# Designing a nanobody against a DinB-like protein

The target is a DinB-like domain-containing protein from Actinomycetota; the sequence here may cover just one domain.

Target sequence: MTIEFPAPTTPAADQAEVFVRYLDYYRETLLSKVAALPAAELRASRLPSGWTPLELVKHLRHVERRWIEWGFQGAPVDDPWADRRDDRWHVGPAESLEQLTAELRAQGEHTTAVARGTALDAIGRPGPRWDGADPASLERILFHLLQEYARHTGHIDIVAELTGGPTGE

Starting nanobody (VHH, 118 residues): EVQLQASGGGLVQPGGSLRLSCAASGIKLSEFIMSWYRQAPGKQREVVATIMGRSGKKYQDSVEGRFTISRDMAKNTVYLQMNSLKPEDTAVYFCNAEGDSFLDDQYWGQGTQVTVSS

Modelled complex:
């Protein structure tokens, strides 16, 4: 399903709906761009830092999970950094793009439900993520998620350009 | 400006204990992944322990059960309690702060030497 870009001139019922539309747009746009990459690129890295497109998809699900469930809602979360292993962002060999896509979309539905059901200025609940520190507001968390998606969609755009560019032979 | 000040290294006998400290300024511990790394002579630097909130502790297999990472939010300080030390634990130990996203900046403390003489 193609999601329309939520241009600034497109009406929205309230600020929460603006966040929801941008996040929906970026989730689906990032997933579409990753799915269009050659299969060999999904688990390869073009950079010394070593990150791969699949790792980025998995990371974005866990960023939402860490900030929404573990953060804002104060819920205990098993292995909050399951997207990391041995100081690196990590995708196991059995984790397919199809599985990671489904997990990200399911997380997106949860994030959307929270954003629509809660005042933007609500302060998060205390919980294990904060460990006694002051929780963030929902609005600040949603803005953080939006900048994560915008930034990482840009990273995927660069990979897509490199793999789709003309060969020099 | 982010600064990480690591301390507490020293010379200890096998089976002994040390506690490393990493005092942080310019960051909130609740927003960063805090780790201890070590580097033995001629070897690559490796992660030893990581803390990401109260429930987010991870350890390298070789130190699990012997080392404990913890933090004091009031002092903005991360600790590594090292028990049952072995000669294989001899290394320079570094603290590290990393943001919660890909390609975020990392900040490194100066190393502190741990020597376990056999």
């Amino acid at each position: 399903m193609t999601i329309e870009f939520p241009a600034p001139t497109t009406p929205a019922a309230d600020q929460a709906e603006v966040f929801v539309r941008y996040l929906d747009y970026y989730r689906e746009t990032l997933l579409s761009k990753v799915a269009a990459l050659p299969a060999a690129e999904l688990r390869a890295s073009r950079l010394p830092s070593g990150w791969t497109p699949l790792e980025l998809v998995k990371h974005l699900r866990h960023v939402e999970r860490r900030w929404i469930e573990w953060g804002f809602q104060g819920a205990p979360v098993d292995d909050p950094w399951a997207d990391r292993r041995d100081d690196r962002w990590h995708v196991g060999p059995a984790e397919s793009l199809e599985q990671l896509t489904a997990e990200l979309r399911a997380q997106g539905e949860h994030t959307t439900a929270v954003a629509r059901g809660t005042a933007l200025d609500a302060i998060g609940r205390p919980g294990p993520r904060w460990d006694g520190a002051d929780p963030a507001s929902l609005e600040r968390i949603l803005f953080h998620l939006l900048q994560e998606y915008a930034r990482h969609t840009g990273h995927i755009d660069i990979v897509a350009e490199l793999t789709g560019g003309p060969t020099g032979e | 400006e982010v600064q990480l000040q690591a301390s507490g290294g020293g010379l200890v006998q096998p089976g002994g204990s040390l506690r490393l400290s990493c005092a942080a300024s310019g960051i909130k511990l609740s927003e960063f992944i805090m780790s201890w790394y070590r580097q033995a002579p001629g070897k690559q630097r490796e992660v030893v322990a990581t803390i990401m909130g109260r429930s987010g502790k991870k350890y390298q297999d070789s130190v699990e059960g012997r080392f404990t990472i913890s933090r004091d939010m009031a002092k903005n300080t991360v600790y590594l309690q090292m028990n049952s030390l072995k000669p294989e634990d001899t290394a320079v130990y570094f603290c590290n702060a990393e943001g919660d996203s890909f390609l975020d900046d990392q900040y490194w403390g100066q190393g502190t030497q741990v020597t376990v003489s056999s």

Numbering runs sequentially along each chain, without an antibody scheme. The site spans helices and loops and mixes tryptophans (W51, W67, W70, W81, W89), arginines (R66, R84, R88, R129, R151), histidines (H59, H152, H155) and acids (E55, E148, D131). Nothing here was made or tested at the bench: structures and binding effects are all computed.

Each mutant is built on, and compared with, the current lead, initially the starting nanobody. Swaps are always in the binder.

## M52→F + R54→N + L103→M

This mutant comes out far behind in the prediction, with no reliable binding mode. In the lead, CDR2's M52 rests on target W81, while R54 forms a salt bridge with target D131 and a backbone hydrogen bond with P128. CDR3's L103 lies against target W51 and H155. Charge and shape change together, so no single swap can be blamed.

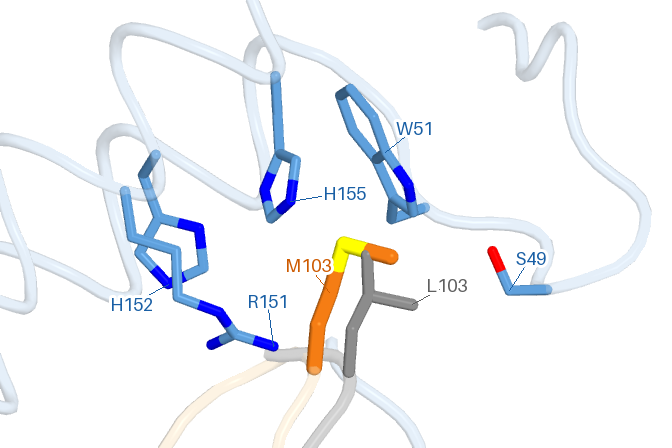
L103→M near target W51, R151 and H155, with the old side chain gray, the new one orange and target residues blue. Dashes in these pictures mark polar contacts in a single prediction; the text goes by what most predictions agree on, which may be fewer bonds.

## G53→Y

Tyrosine at this CDR2 position is predicted to be very harmful, and the complex no longer settles into a credible arrangement. The glycine only grazes target W70, P128 and R129, and a large ring may not fit there.

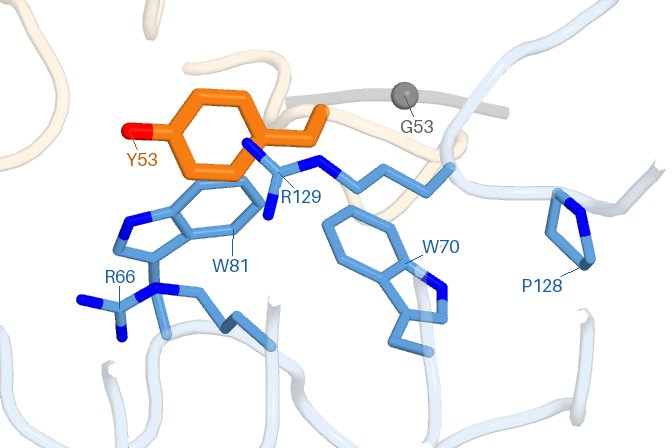
G53→Y laid onto the lead's pose, near target W70, W81, P128 and R129.

## S30→T + S55→G + L103→Y

These swaps make a much poorer predicted binder, whose placement is uncertain. S30 in CDR1 brushes target R129, W130 and A133, and S55 in CDR2 brushes W70, P80 and P128. Tyrosine could crowd the leucine's place beside target W51, though its effect is not isolated.

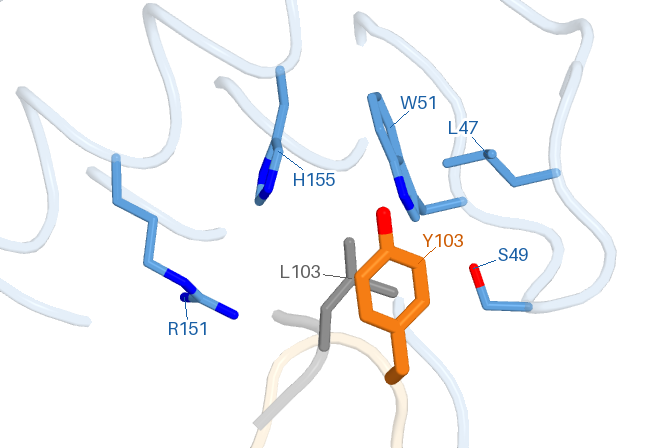
L103→Y near target W51, R151 and H155.

## G53→D + F102→K + D104→G

The combination is predicted to impair binding severely, leaving no dependable model. CDR3's F102 had nestled among target W51, E55, L56, H59, W89 and H152, and D104 had paired with target R151. Adding a positive charge and removing an acid plausibly suits this arginine-bearing patch badly. The contribution of G53→D cannot be separated.

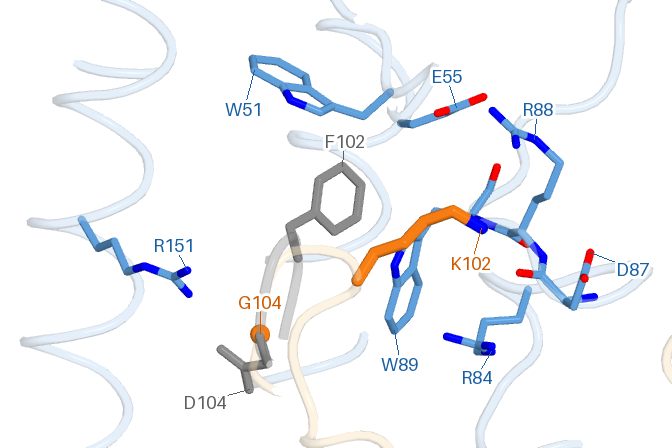
F102→K + D104→G laid onto the lead's pose, near target W51, R88, W89 and R151.

## R54→E + D100→S + D104→N

The prediction puts this mutant far behind and cannot place it with confidence. Binder position 54 now has the same charge as its former partner, target D131. Asparagine 104 cannot form a salt bridge with target R151, and serine shortens the CDR3 side chain that hydrogen-bonded to target W67. Any of these could contribute.

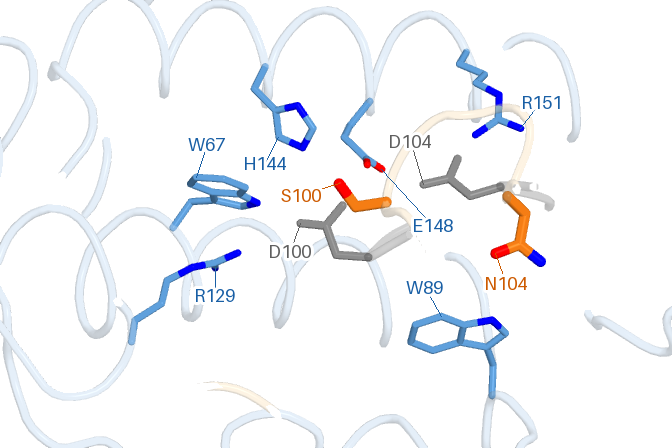
D100→S + D104→N laid onto the lead's pose, near target W67, E148 and R151.

## D100→N

This small swap is predicted to be very harmful, with no convincing complex. The binder's aspartate hydrogen-bonds to target W67 but sits near the like-charged E148, so neutralizing it might seem safe. Those contacts do not explain the loss; the charge may matter in a site so rich in arginine.

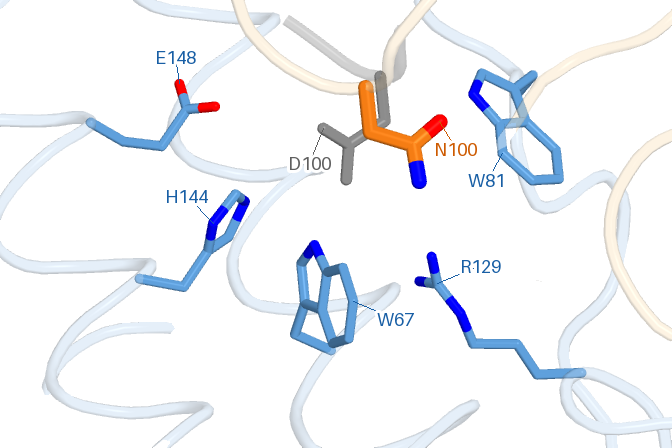
D100→N laid onto the lead's pose, near target W67, R129 and E148.

## F102→Y + L103→Y + D104→Y

A run of tyrosines in CDR3 gives a far poorer predicted binder that finds no settled position. In the lead, this stretch grips target R151 through backbone hydrogen bonds from 102 and 103 and the salt bridge from 104. Extra bulk and lost charge could both disturb that hold.

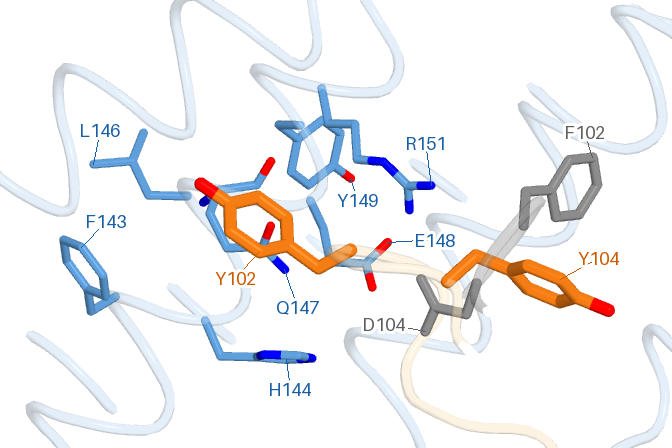
F102→Y + D104→Y laid onto the lead's pose, near target H144, E148 and R151.

## R54→K + G56→N + S101→D

This mutant comes out ahead in the prediction and becomes the current lead. CDR3's S101 had hydrogen-bonded to target H59, E148 and H152. Aspartate keeps the H152 bond, lies against H59 and W89, and adds a salt bridge to R151, which may outweigh its closeness to E148. In CDR2, K54 still touches target D131 but lacks the arginine's salt bridge and P128 bond, while N56 makes fuller contact with target P80.

Elsewhere, binder D100 gains a salt bridge to target R66, E31 meets W67, and L103 reaches W89. Binder F102 leaves target E55 and L56, and K58 loses its bond to the R84 backbone. The credit belongs to the swaps as a group.

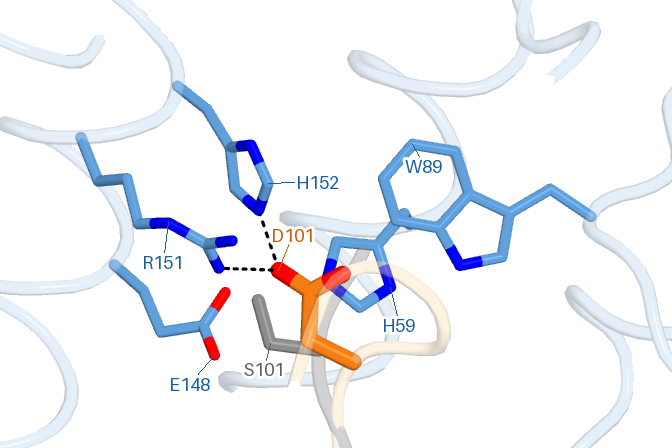
S101→D among target H59, W89, E148, R151 and H152.

## E31→W + N56→S + D101→E

Predicted binding is greatly impaired, and no trustworthy complex emerges. A bulky ring replaces CDR1's glutamate against target W67, and serine offers target P80 less surface. Glutamate 101 keeps the charge but may overshoot target R151 and H152. The cause remains unresolved.

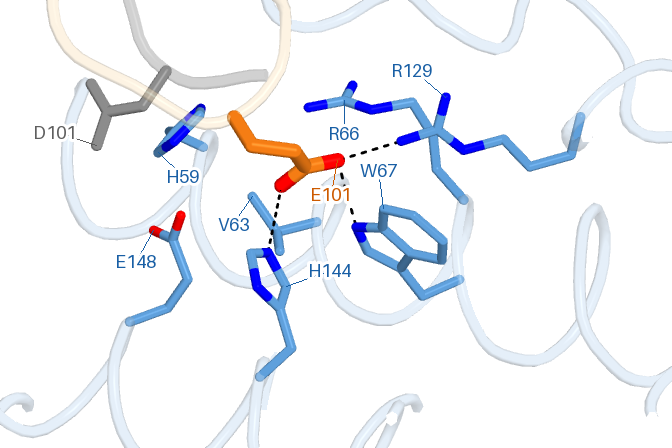
D101→E near target H59, R66 and E148.

## K54→H

Histidine is predicted to be harmless, with no clear gain, so the lead keeps lysine. Both side chains rest against target D131 without a salt bridge, suggesting that a full positive charge is dispensable here.

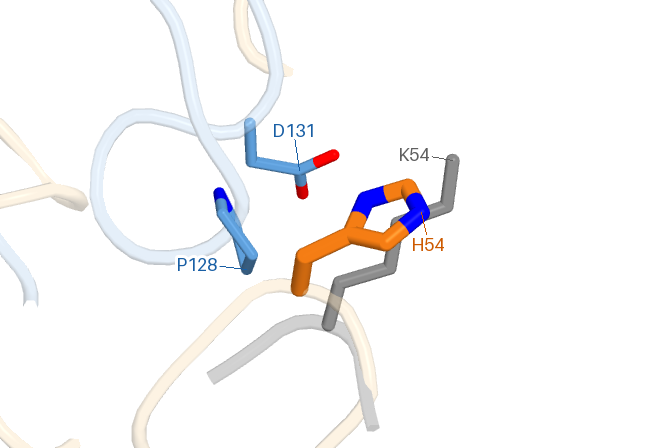
K54→H beside target P128 and D131.

## I33→Q + K54→M + L103→V

This set falls far behind in the prediction, with no dependable docking. CDR1's I33 had lain against target W81 and R84, and L103 against W51 and W89. Polar glutamine and shorter valine may cover those rings less well, while methionine puts a nonpolar group beside target D131.

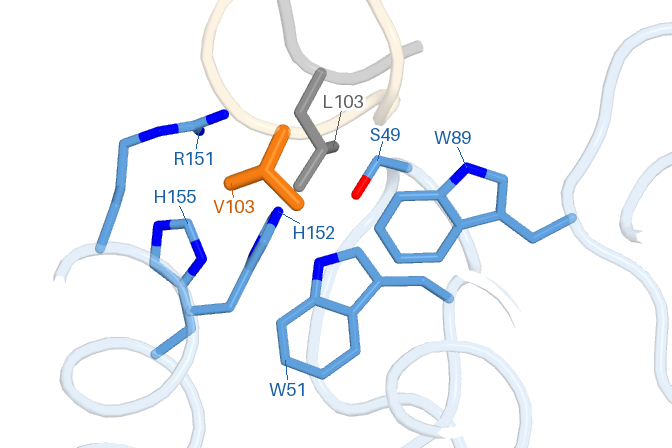
L103→V near target W51, W89 and R151.

## G53→D

On its own, this swap is predicted to improve binding, and the mutant becomes the current lead. Where glycine only skimmed target W70, aspartate sits against it and hydrogen-bonds to W81; binder N56 also comes to rest on W81. A short hydrogen-bond acceptor seems to fit where tyrosine did not. The earlier setback involving G53→D may therefore reflect its companion swaps or the different lead.

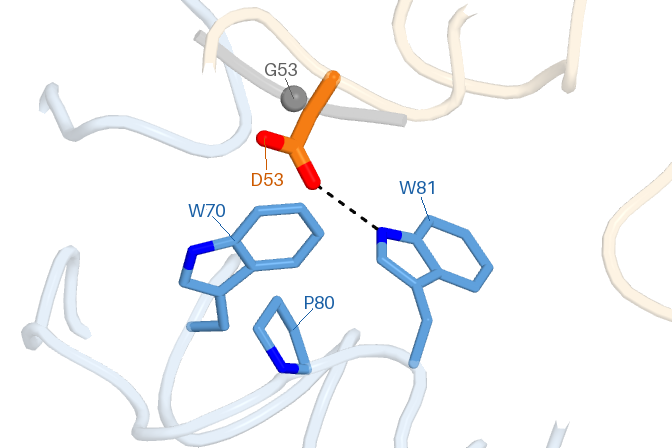
G53→D near target W70, P80 and W81.

## T50→A + D100→F + L103→V

The result is a much poorer predicted binder with no well-defined placement. CDR2's T50 has no consistent target contact. Phenylalanine 100 can keep neither the salt bridge to target R66 nor the hydrogen bond to W67, a plausible cause, although valine again shortens the side chain facing target W51 and W89.

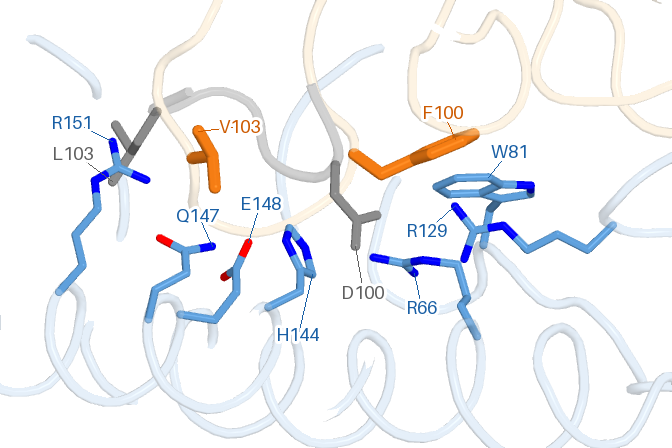
D100→F + L103→V laid onto the lead's pose, near target R66, E148 and R151.

## D101→L

Leucine is predicted to be harmful, though the complex still forms in the model. It touches target E148, R151 and H152 but gives up the R151 salt bridge and H152 hydrogen bond. Binder D100 gains contacts with target H59 and E148, while S30 loses W130 and L103 loses W89. The aspartate's polar bonds appear worth more than relief from repulsion by target E148.

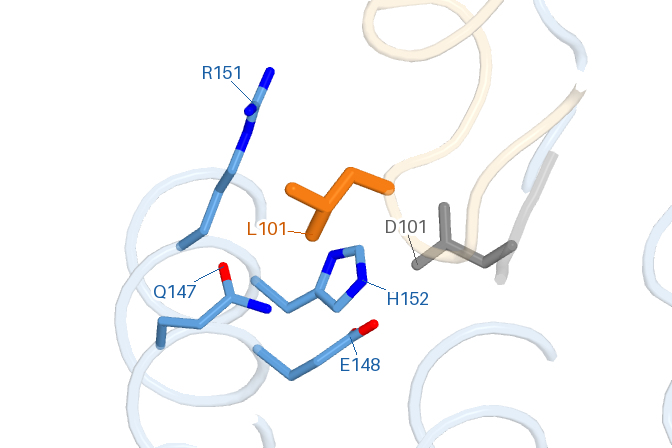
D101→L with the old binder laid onto the new pose, near target E148, R151 and H152.

## K58→R + D100→G + D101→H

This mutant lands far behind in the prediction, its position on the target unresolved. CDR2's K58 by now only grazes target D86. The other swaps remove the acids paired with target R66 and R151, the likelier cause given the single swaps at 100 and 101.

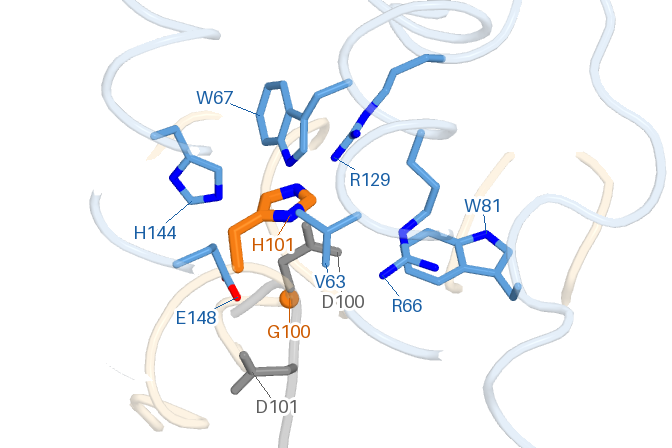
D100→G + D101→H laid onto the lead's pose, near target R66, W67 and E148.

## E98→Q + D100→E + F102→E

These CDR3 swaps are predicted to be helpful, and the mutant takes the lead. The longer E100 keeps the bonds to target R66 and W67, adds a salt bridge to R129, lies along W67 and W81, and no longer sits close to E148. Binder F102 had retained only its contact with target W89. E102 preserves that, hydrogen-bonds to the W89 backbone and pairs with R88, despite nearby E55. Q98 gives up a salt bridge to target R84 and makes no lasting contact. The new arginine pairings plausibly outweigh that loss, but no swap is isolated.

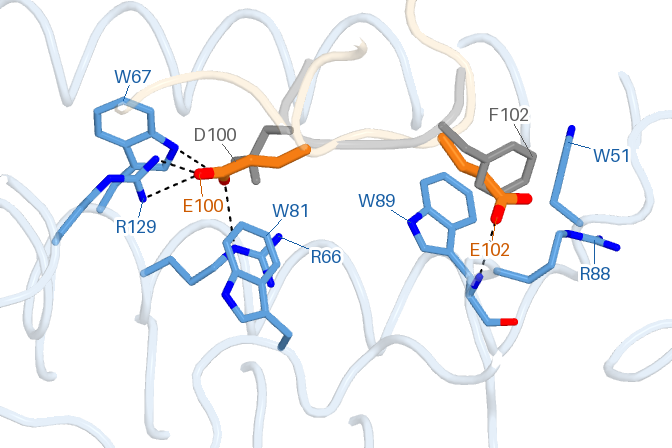
D100→E + F102→E among target R66, W67, R88, W89 and R129.

## The final design

The best design carries G53→D + R54→K + G56→N + E98→Q + D100→E + S101→D + F102→E. It is a far better predicted binder than the start, with a confidently modelled interface.

Final sequence: EVQLQASGGGLVQPGGSLRLSCAASGIKLSEFIMSWYRQAPGKQREVVATIMDKSNKKYQDSVEGRFTISRDMAKNTVYLQMNSLKPEDTAVYFCNAQGEDELDDQYWGQGTQVTVSS

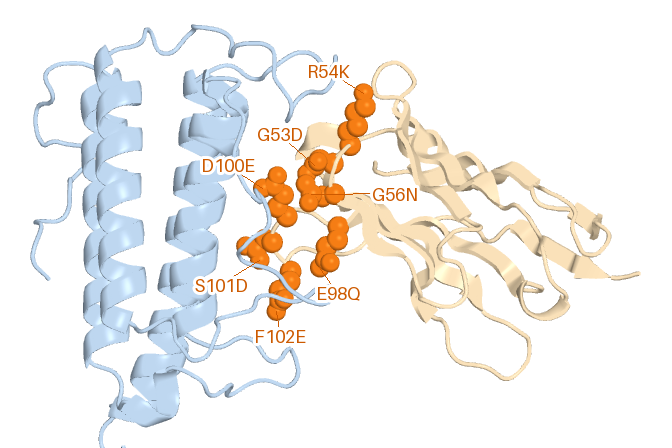
The final complex, with the target pale blue, the binder pale orange and side chains that differ from the start as orange spheres.

## What this target wants

The predictions favor an acidic CDR3 facing the target's arginines: binder E100 for R66 and R129, E102 for R88, and D101 and D104 for R151. Single swaps support the acids at 100 and 101, even near target E148; evidence for 102 and 104 comes only from combinations.

Target tryptophans supply much of the remaining surface. The favored design has a short acceptor, D53, at target W70 and W81, nonpolar I33 and M52 on W81, and L103 against W51 and W89. Those nonpolar residues were changed only in combinations, so keeping them is a precaution. Binder position 54 accepts lysine or histidine.

The predictions argue against a bulky ring at binder position 53, against neutralizing 100 or 101 and, less directly, against lysine at 102 or losing the acid at 104.